# Side-chain changes in an antibody Fv against acylphosphatase

A helical glutamine stands out in this site on acylphosphatase: the starting antibody packs against it and hydrogen-bonds to it through the backbone of its first heavy-chain loop. Nonpolar helix side chains and charged loops form much of the remaining site.

Target sequence: MAADDPLRNEPLVSVEFEVFGKVQGVYFPKYVRDICQQLGICGWVKNTKSGTILGKMQGPRALVDQMAQWLTNVGSPGSQIDRCEFTNWEGISRLQYKGYVIRF

Starting design: VH: EVQLVQSGAEVKKPGASVKVSCKASGYNLTDYILHWVRQAPGQGLEWIGYIVPIIGFTTYRRKFQGRVTMTADTSTSTVYMELSSLRSEDTAVYYCARRYGDYNALGYWGQGTLVTVSS VL: DVQVTQSPSSLSASVGDRVTITCRSSQSIEDIGLDNDISWYLHKPGKAPQLLIYEVSNRASGVPDRFSGSGSGTDFTLTISSLQPEDFATYYCQQYYLNVFTFGQGTKVEIK

Predicted complex (target, then binder):
């Protein structure tokens, strides 16, 4: 018995993000990984030497948009987000990552 | 020990609403998606939707869109599913369920809540 | 929509029999870079479903060795090598695909 898919016809998208503010040392990458894994979003996240959080996410547009809202407006407990920049938005026909991982 | 404990059976009339609770213990509620699945008499398992407690995001199967609402109360480690405009075909056992570890399979299930809709 | 169809819808068997249940997905998800994610459940009236197999072929903790899963592409199987009295139940496959959970219609295994 098939279930009706509420996310059917959502295009797959890819986007890069960078989060600015007091965002390191507050487990930000762990939260990004854990939420993306729960949403089925693949990609990677890392701390940068300049003090930001940088990453990439791929998945259904609706789910990527939900993650983008969290990256912009919420963040990990104790973080202070000044802004989040999203670049290189594109539609994709194939996911390019397996799962969501933290890079070092 | 992961446990999901649901509220007790309900008897409702057509047109009413029902709110079923699912209290999680043995883990942090915000670490996992929580699903709702039902089984009507003589029918198979039917996925209703899920809630992502850490961000409050919900996804519902299209046939339930507009009639179902899921919420999470992290302070009490409890998820709720409310189904409105009840019909007789909504008579079913309703389950909450959580993923098995980091896998997508549903490894932990509540005991089920029978909802009976009858005039 | 991705559909998942089980076969047979029901079967009769005796204790000790080998039982095979099939699950067919209407689409292969490998074409978009995903690994197959098929789970199998046992369900008895009055009880919650019990996970048997996850990710096609892995037994969940506490599941006896007589249960095995296999498959690829669009075709997947659950095998019970030697049916026991407690195995008479309805079995469901379930495909996970991009946060959507799709159950097969179920296979009732009855005592002969």
């Amino acid at each position: 018995m098939a279930a009706d898919d509420p996310l059917r016809n959502e295009p797959l998208v890819s986007v890069e993000f960078e989060v600015f503010g007091k965002v390191q040392g507050v487990y930000f990458p762990k939260y990004v990984r854990d939420i993306c894994q729960q949403l089925g979003i693949c990609g990677w996240v890392k701390n940068t030497k300049s003090g930001t959080i940088l990453g990439k996410m791929q998945g259904p547009r609706a789910l990527v948009d939900q993650m983008a809202q969290w990256l912009t407006n919420v963040g990990s407990p104790g973080s202070q987000i000044d802004r989040c920049e999203f670049t290189n938005w594109e539609g994709i026909s194939r996911l390019q990552y397996k799962g969501y991982v933290i890079r070092f | 020990e992961v446990q999901l404990v649901q509220s007790g059976a309900e008897v409702k009339k057509p047109g009413a609403s029902v709110k079923v609770s699912c209290k999680a213990s043995g883990y942090n509620l915000t670490d996992y998606i929580l699903h709702w699945v039902r089984q009507a008499p003589g029918q198979g398992l039917e996925w209703i939707g899920y809630i992502v407690p850490i961000i409050g995001f919900t996804t519902y199967r299209r046939k339930f869109q507009g009639r179902v609402t899921m919420t999470a109360d992290t302070s009490t480690s409890t998820v709720y599913m409310e189904l409105s405009s009840l019909r007789s075909e909504d008579t079913a056992v309703y389950y909450c369920a959580r993923r098995y570890g980091d896998y997508n399979a549903l490894g932990y299930w509540g005991q089920g809540t029978l909802v009976t809709v009858s005039s | 929509d991705v559909q998942v169809t089980q076969s047979p819808s029901s079967l009769s068997a005796s204790v000790g029999d080998r039982v095979t249940i099939t699950c067919r997905s209407s689409q292969s998800i490998e074409d978009i870079g995903l690994d197959n994610d098929i789970s199998w459940y046992l369900h008895k009236p009055g009880k919650a479903p019990q996970l048997l197999i996850y990710e096609v072929s892995n037994r969940a903790s506490g599941v006896p060795d007589r249960f095995s899963g296999s498959g690829s592409g669009t075709d997947f199987t659950l095998t019970i090598s030697s049916l026991q009295p407690e195995d008479f139940a309805t079995y469901y496959c379930q495909q996970y695909y991009l946060n959507v959970f799709t159950f097969g219609q179920g296979t009732k295994v009855e005592i002969k």

All structures and binding outcomes here come from computation, not experiment. Numbering runs sequentially along each chain. Antibody residues are labelled heavy or light, and all others, such as this glutamine, Gln38, belong to the target. Each design is made from and compared with the best so far, called the working design.

## 1. Heavy Arg99Ser

The heavy Arg99Ser variant is predicted to bind more strongly than the starting design. In CDR-H3, arginine only grazes Gln37 and Gln38, and serine makes no lasting contact. Elsewhere, heavy Arg61 gains a salt bridge to Asp5, which may outweigh lost packing on Pro6 and Pro60. The change is kept.

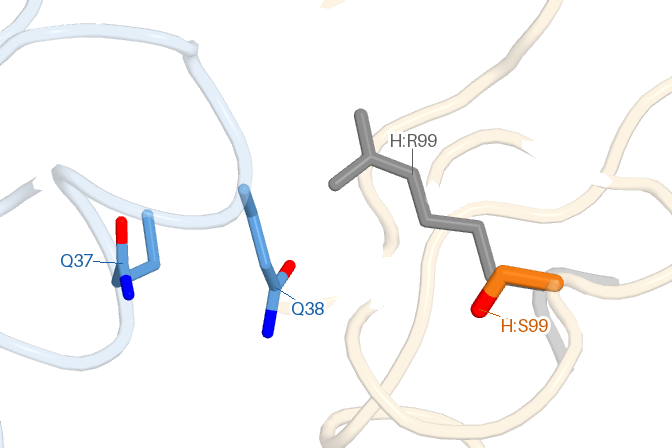
Heavy Arg99Ser is shown with the old side chain in gray, the new in orange, and target Gln37 and Gln38 in blue. Throughout, dashed lines are the polar contacts of just the one model drawn; a bond that most other predictions lack is treated as absent in the text.

## 2. Heavy Asp102Gln

For predicted binding, heavy Asp102Gln is strongly detrimental. This CDR-H3 aspartate has no stable target contact, and the variant cannot be placed reliably. The negative charge may matter, but the contacts do not explain the loss.

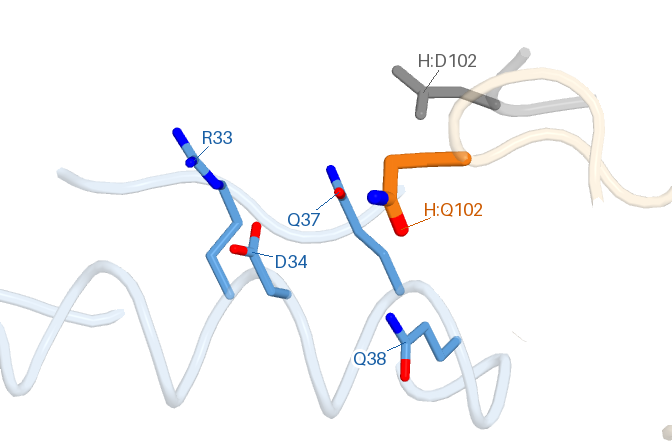
Heavy Asp102Gln is shown near target Arg33, Asp34, Gln37 and Gln38.

## 3. Heavy Ile55Thr

Per the model, heavy Ile55Thr probably lowers affinity sharply. The CDR-H2 isoleucine rests against Ile35 and Leu39, while the variant has no dependable pose. A shorter, polar side chain presumably suits this hydrophobic helix surface poorly.

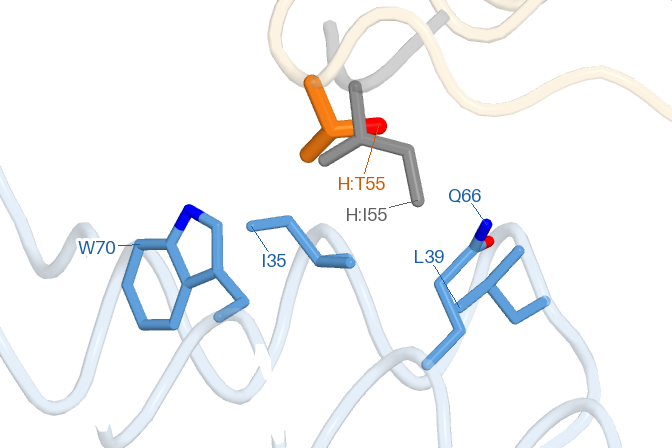
Heavy Ile55Thr is shown with target Ile35, Leu39, Gln66 and Trp70.

## 4. Light Asn99Arg

Light Asn99Arg underperforms the working design in predicted binding. The CDR-L3 asparagine touches Leu7 and hydrogen-bonds to the Leu39 backbone. Arginine may be too long for this space, although the variant's placement is uncertain.

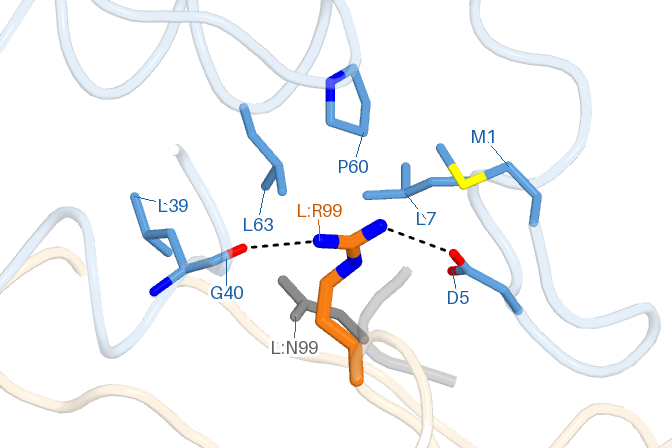
Light Asn99Arg is shown among target residues including Leu7, Leu39, Gly40 and Leu63.

## 5. Heavy Thr30Asn

In the model, the heavy Thr30Asn variant seems to bind far less strongly than the working design. The CDR-H1 threonine hydrogen-bonds to Gln38 through its backbone, and no reliable complex emerges with asparagine. The side chain may therefore matter indirectly, through loop shape.

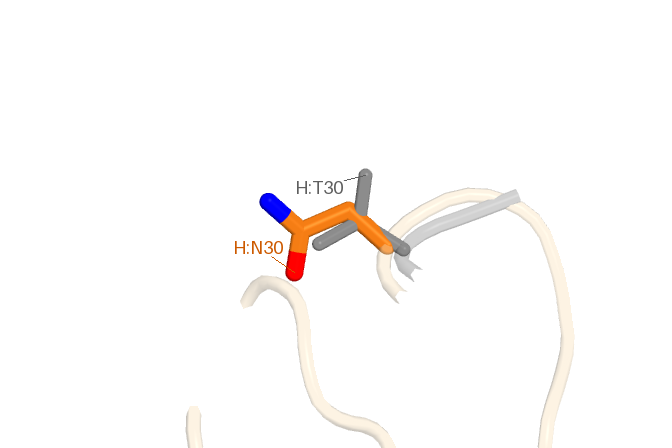
Heavy Thr30Asn is shown with no target residue close enough to draw.

## 6. Light Gly33Trp and light Tyr97Arg

Together, light Gly33Trp and light Tyr97Arg are highly detrimental to computed binding. The CDR-L1 glycine brushes Arg94 and Leu95, and the CDR-L3 tyrosine lies against Arg8. The variant's pose is unresolved. Crowding by tryptophan and repulsion between arginines are both plausible, but cannot be separated here.

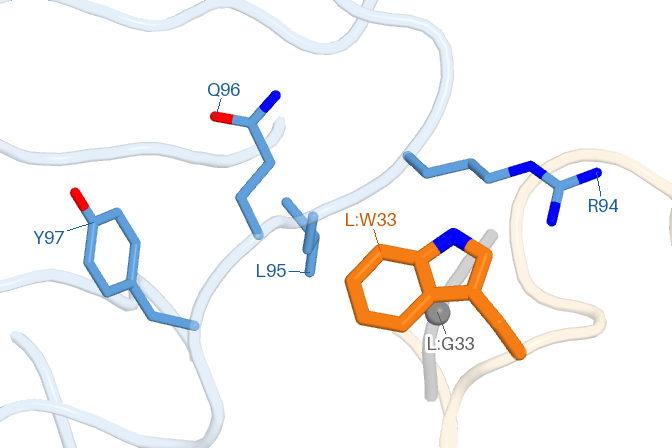
Light Gly33Trp is shown beside target Arg94, Leu95, Gln96 and Tyr97.

## 7. Heavy Ile33Pro and light Ile29Leu

Per the model, heavy Ile33Pro with light Ile29Leu probably boosts affinity greatly. Proline in CDR-H1 packs against Gln38 as isoleucine does, while neither residue at light 29 in CDR-L1 holds a target contact. Heavy Asp102 gains a salt bridge to Arg33 and a backbone hydrogen bond to Gln37, and light Asn99 loses its bond to Leu39. The loops may settle differently, though neither change can be credited alone. Both are carried forward.

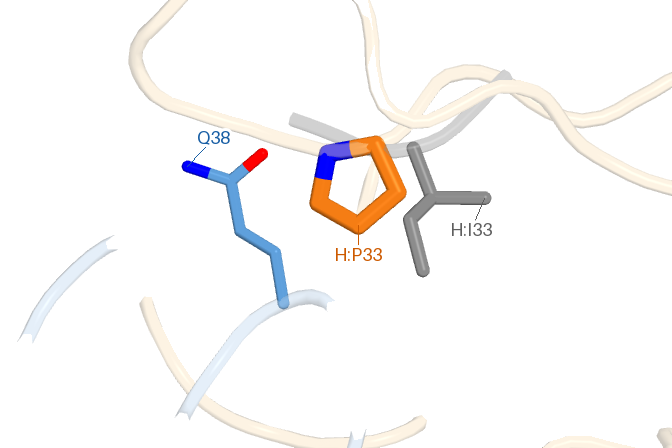
Heavy Ile33Pro is shown with target Gln38.

## 8. Heavy Ser99Arg

Heavy Ser99Arg, which restores the starting residue, outperforms the working design in predicted binding. Unlike serine, arginine skims Gln37 and Gln38. Heavy Asp102 loses its new bonds, but in the framework heavy Trp47 regains Pro6, and heavy Arg61 and heavy Lys63 add contacts with Asp4. Set beside design 1, this suggests that the preference here depends on the surrounding sequence. Arginine is kept.

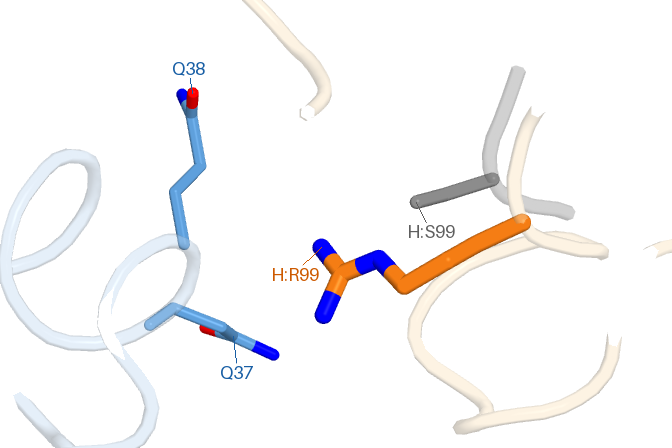
Heavy Ser99Arg is shown near target Gln37 and Gln38.

## 9. Heavy Pro33His

The heavy Pro33His variant is expected to bind far less strongly than the working design. Histidine retains the packing on Gln38 and adds hydrogen bonds to it, while light Asp1 loses Ala3 and Asp4. Accommodating the larger ring may shift the antibody at a cost those bonds cannot repay.

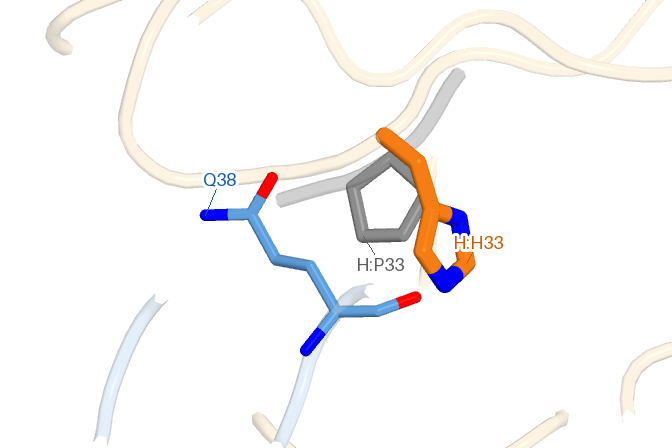
Heavy Pro33His is shown beside target Gln38.

## 10. Light Tyr97Phe

For modelled binding, light Tyr97Phe is detrimental. Neither ring steadily touches the target in this background, yet heavy Arg61, heavy Lys63 and light Asp1 all lose polar contacts with Asp4. The hydroxyl may support that arrangement indirectly.

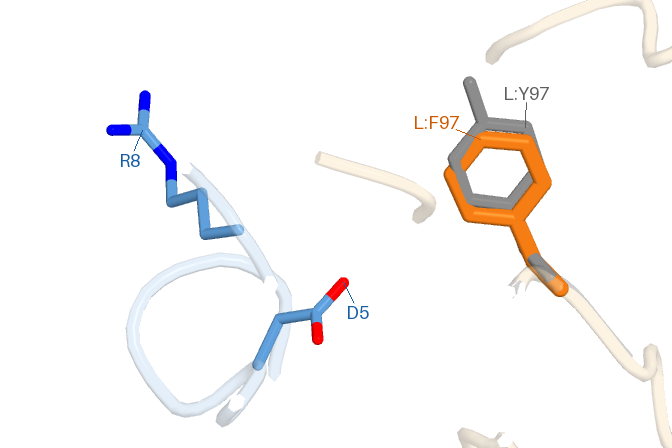
Light Tyr97Phe is shown with target Asp5 and Arg8.

## 11. Heavy Pro33Thr

Per the model, heavy Pro33Thr probably leaves affinity about the same. Both residues pack against Gln38, suggesting that compact size matters more than proline's ring. The working design retains proline.

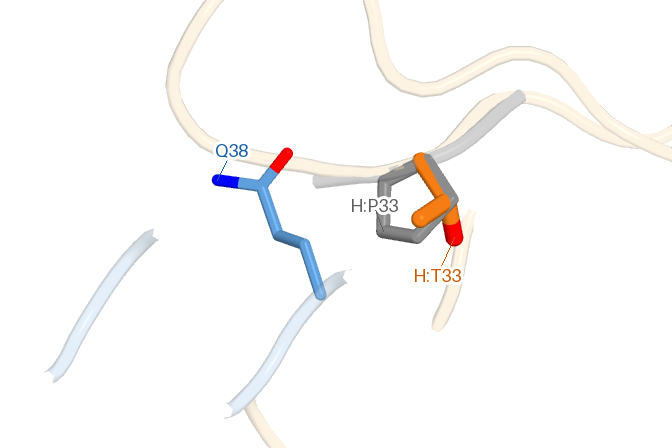
Heavy Pro33Thr is shown next to target Gln38.

## 12. Light Gly33Asp

Light Gly33Asp falls short of the working design in predicted binding. Glycine's faint contact with Arg94 and Leu95 disappears, and aspartate forms no salt bridge to Arg94. Light Asp1 also loses hydrogen bonds to Asp4 and Asp5. This loop may need glycine's small size or flexibility.

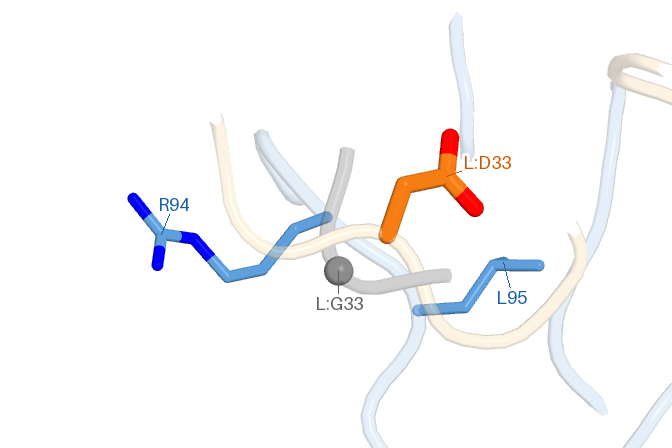
Light Gly33Asp is shown with target Arg94 and Leu95.

## 13. Heavy Thr30Ser and heavy Ile55Val

The variant with heavy Thr30Ser and heavy Ile55Val seems, as modelled, to bind less strongly than the working design. Serine preserves the backbone bond to Gln38, and valine keeps Ile35 but trades Leu39 for Trp70. Other residues pick up Leu39, while heavy Ile54 loses Ile35 and heavy Phe57 loses Leu63. Looser CDR-H2 packing may be responsible, but neither change is tested alone.

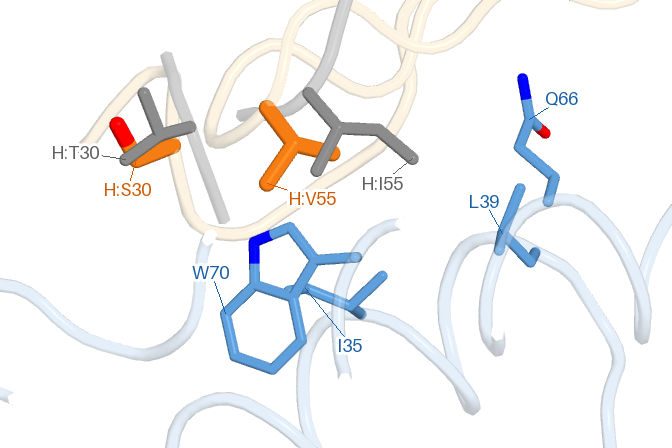
Heavy Ile55Val and heavy Thr30Ser are shown with target Ile35, Leu39, Gln66 and Trp70.

## 14. Heavy Arg99Lys

For predicted binding, heavy Arg99Lys is essentially neutral. Lysine keeps the positive charge and grazes Gln37, where arginine also reaches Gln38. Such marginal contact apparently matters little, and arginine stays.

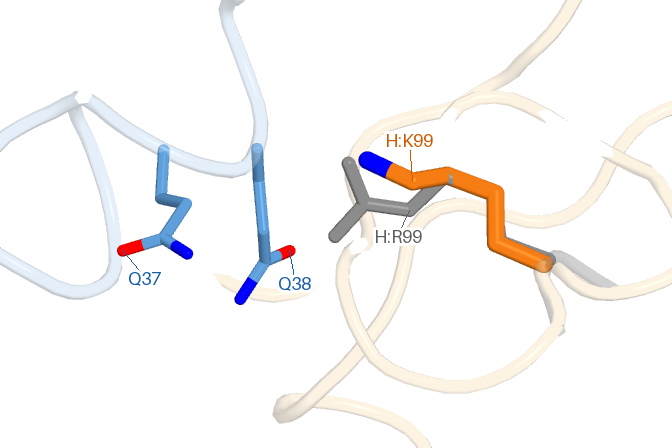
Heavy Arg99Lys is shown near target Gln37 and Gln38.

## 15. Light Asn99Val

Per the model, light Asn99Val probably does not alter affinity appreciably. Asparagine bonds to the Leu39 backbone and packs against Leu63, whereas valine only brushes these residues, Leu7 and Gly40. A new hydrogen bond from heavy Tyr50 to the Leu39 backbone may compensate. Asparagine is retained.

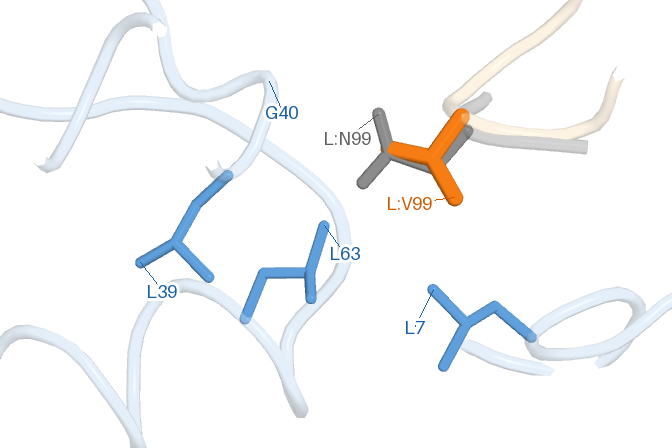
Light Asn99Val is shown with target Leu7, Leu39, Gly40 and Leu63.

## 16. Light Asn99Tyr

Light Asn99Tyr underperforms the working design in computed binding. Tyrosine packs against Leu7, Gly40, Pro60 and Leu63 and bonds to the backbone of Gly40 instead of Leu39. However, heavy Trp47 and heavy Thr59 both lose Pro6, so bulk here may displace neighboring contacts.

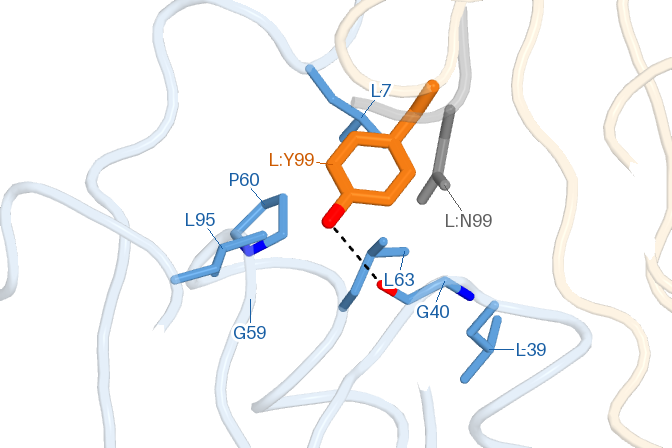
Light Asn99Tyr is shown among target residues including Leu7, Gly40, Pro60 and Leu63.

## 17. Light Leu98Phe

The light Leu98Phe variant is predicted to bind more strongly than the working design. In CDR-L3, leucine contacts Leu12 and Pro60, and phenylalanine extends this to Leu7, Gly40, Gly59 and Leu63. The ring likely fills a largely nonpolar hollow, and the packing on Pro6 survives. The change is kept.

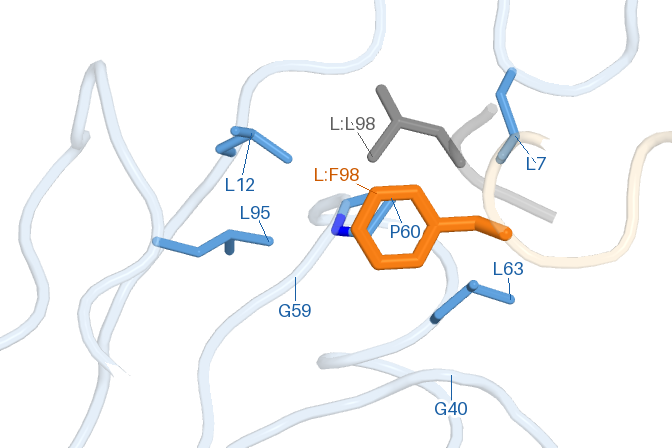
Light Leu98Phe is shown among target residues including Leu7, Leu12, Gly40, Gly59, Pro60 and Leu63.

## The final design

Design 17 is the best overall, differing from the start by heavy Ile33Pro, light Ile29Leu and light Leu98Phe. Its interface is modelled with confidence, and its predicted binding is far stronger than that of the start.

Final sequence: VH: EVQLVQSGAEVKKPGASVKVSCKASGYNLTDYPLHWVRQAPGQGLEWIGYIVPIIGFTTYRRKFQGRVTMTADTSTSTVYMELSSLRSEDTAVYYCARRYGDYNALGYWGQGTLVTVSS VL: DVQVTQSPSSLSASVGDRVTITCRSSQSLEDIGLDNDISWYLHKPGKAPQLLIYEVSNRASGVPDRFSGSGSGTDFTLTISSLQPEDFATYYCQQYYFNVFTFGQGTKVEIK

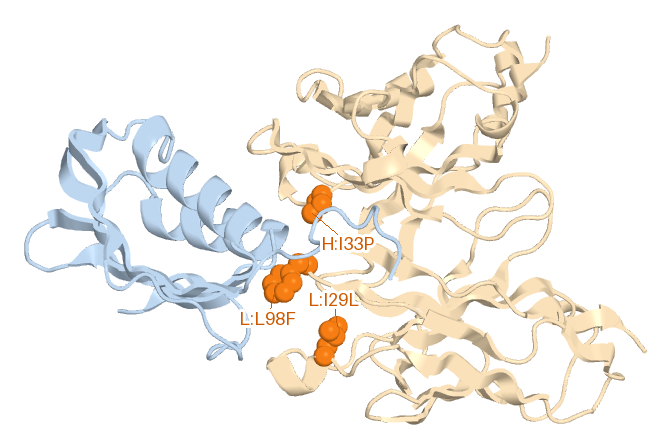
The final complex is shown with the target in pale blue, the antibody in pale orange, and side chains that differ from the start as orange spheres.

## What this target wants from a binder

The predictions favor holding Gln38 with the backbones of heavy Thr30 and heavy Asp31, beside a compact proline or threonine at heavy 33. Hydrophobic heavy Ile54, Ile55 and Phe57 cover the target helices, and an aromatic ring at light 98 suits the patch around target Leu12 and Pro60. The heavy framework meets the target from Asp4 to Arg8, while CDR-L1 makes backbone bonds to Arg94 and Leu95 and light Asp35 pairs with Lys98.

The predictions also favor retaining heavy Asp102, light Gly33 and light Tyr97 despite their sparse contacts. Heavy 99 depends on context, accepting arginine or lysine in the later designs, and light 99 accepts asparagine or valine. They disfavor asparagine at heavy 30, histidine at heavy 33, a small polar residue at heavy 55 and bulky residues at light 99, even where the new side chain adds contacts of its own.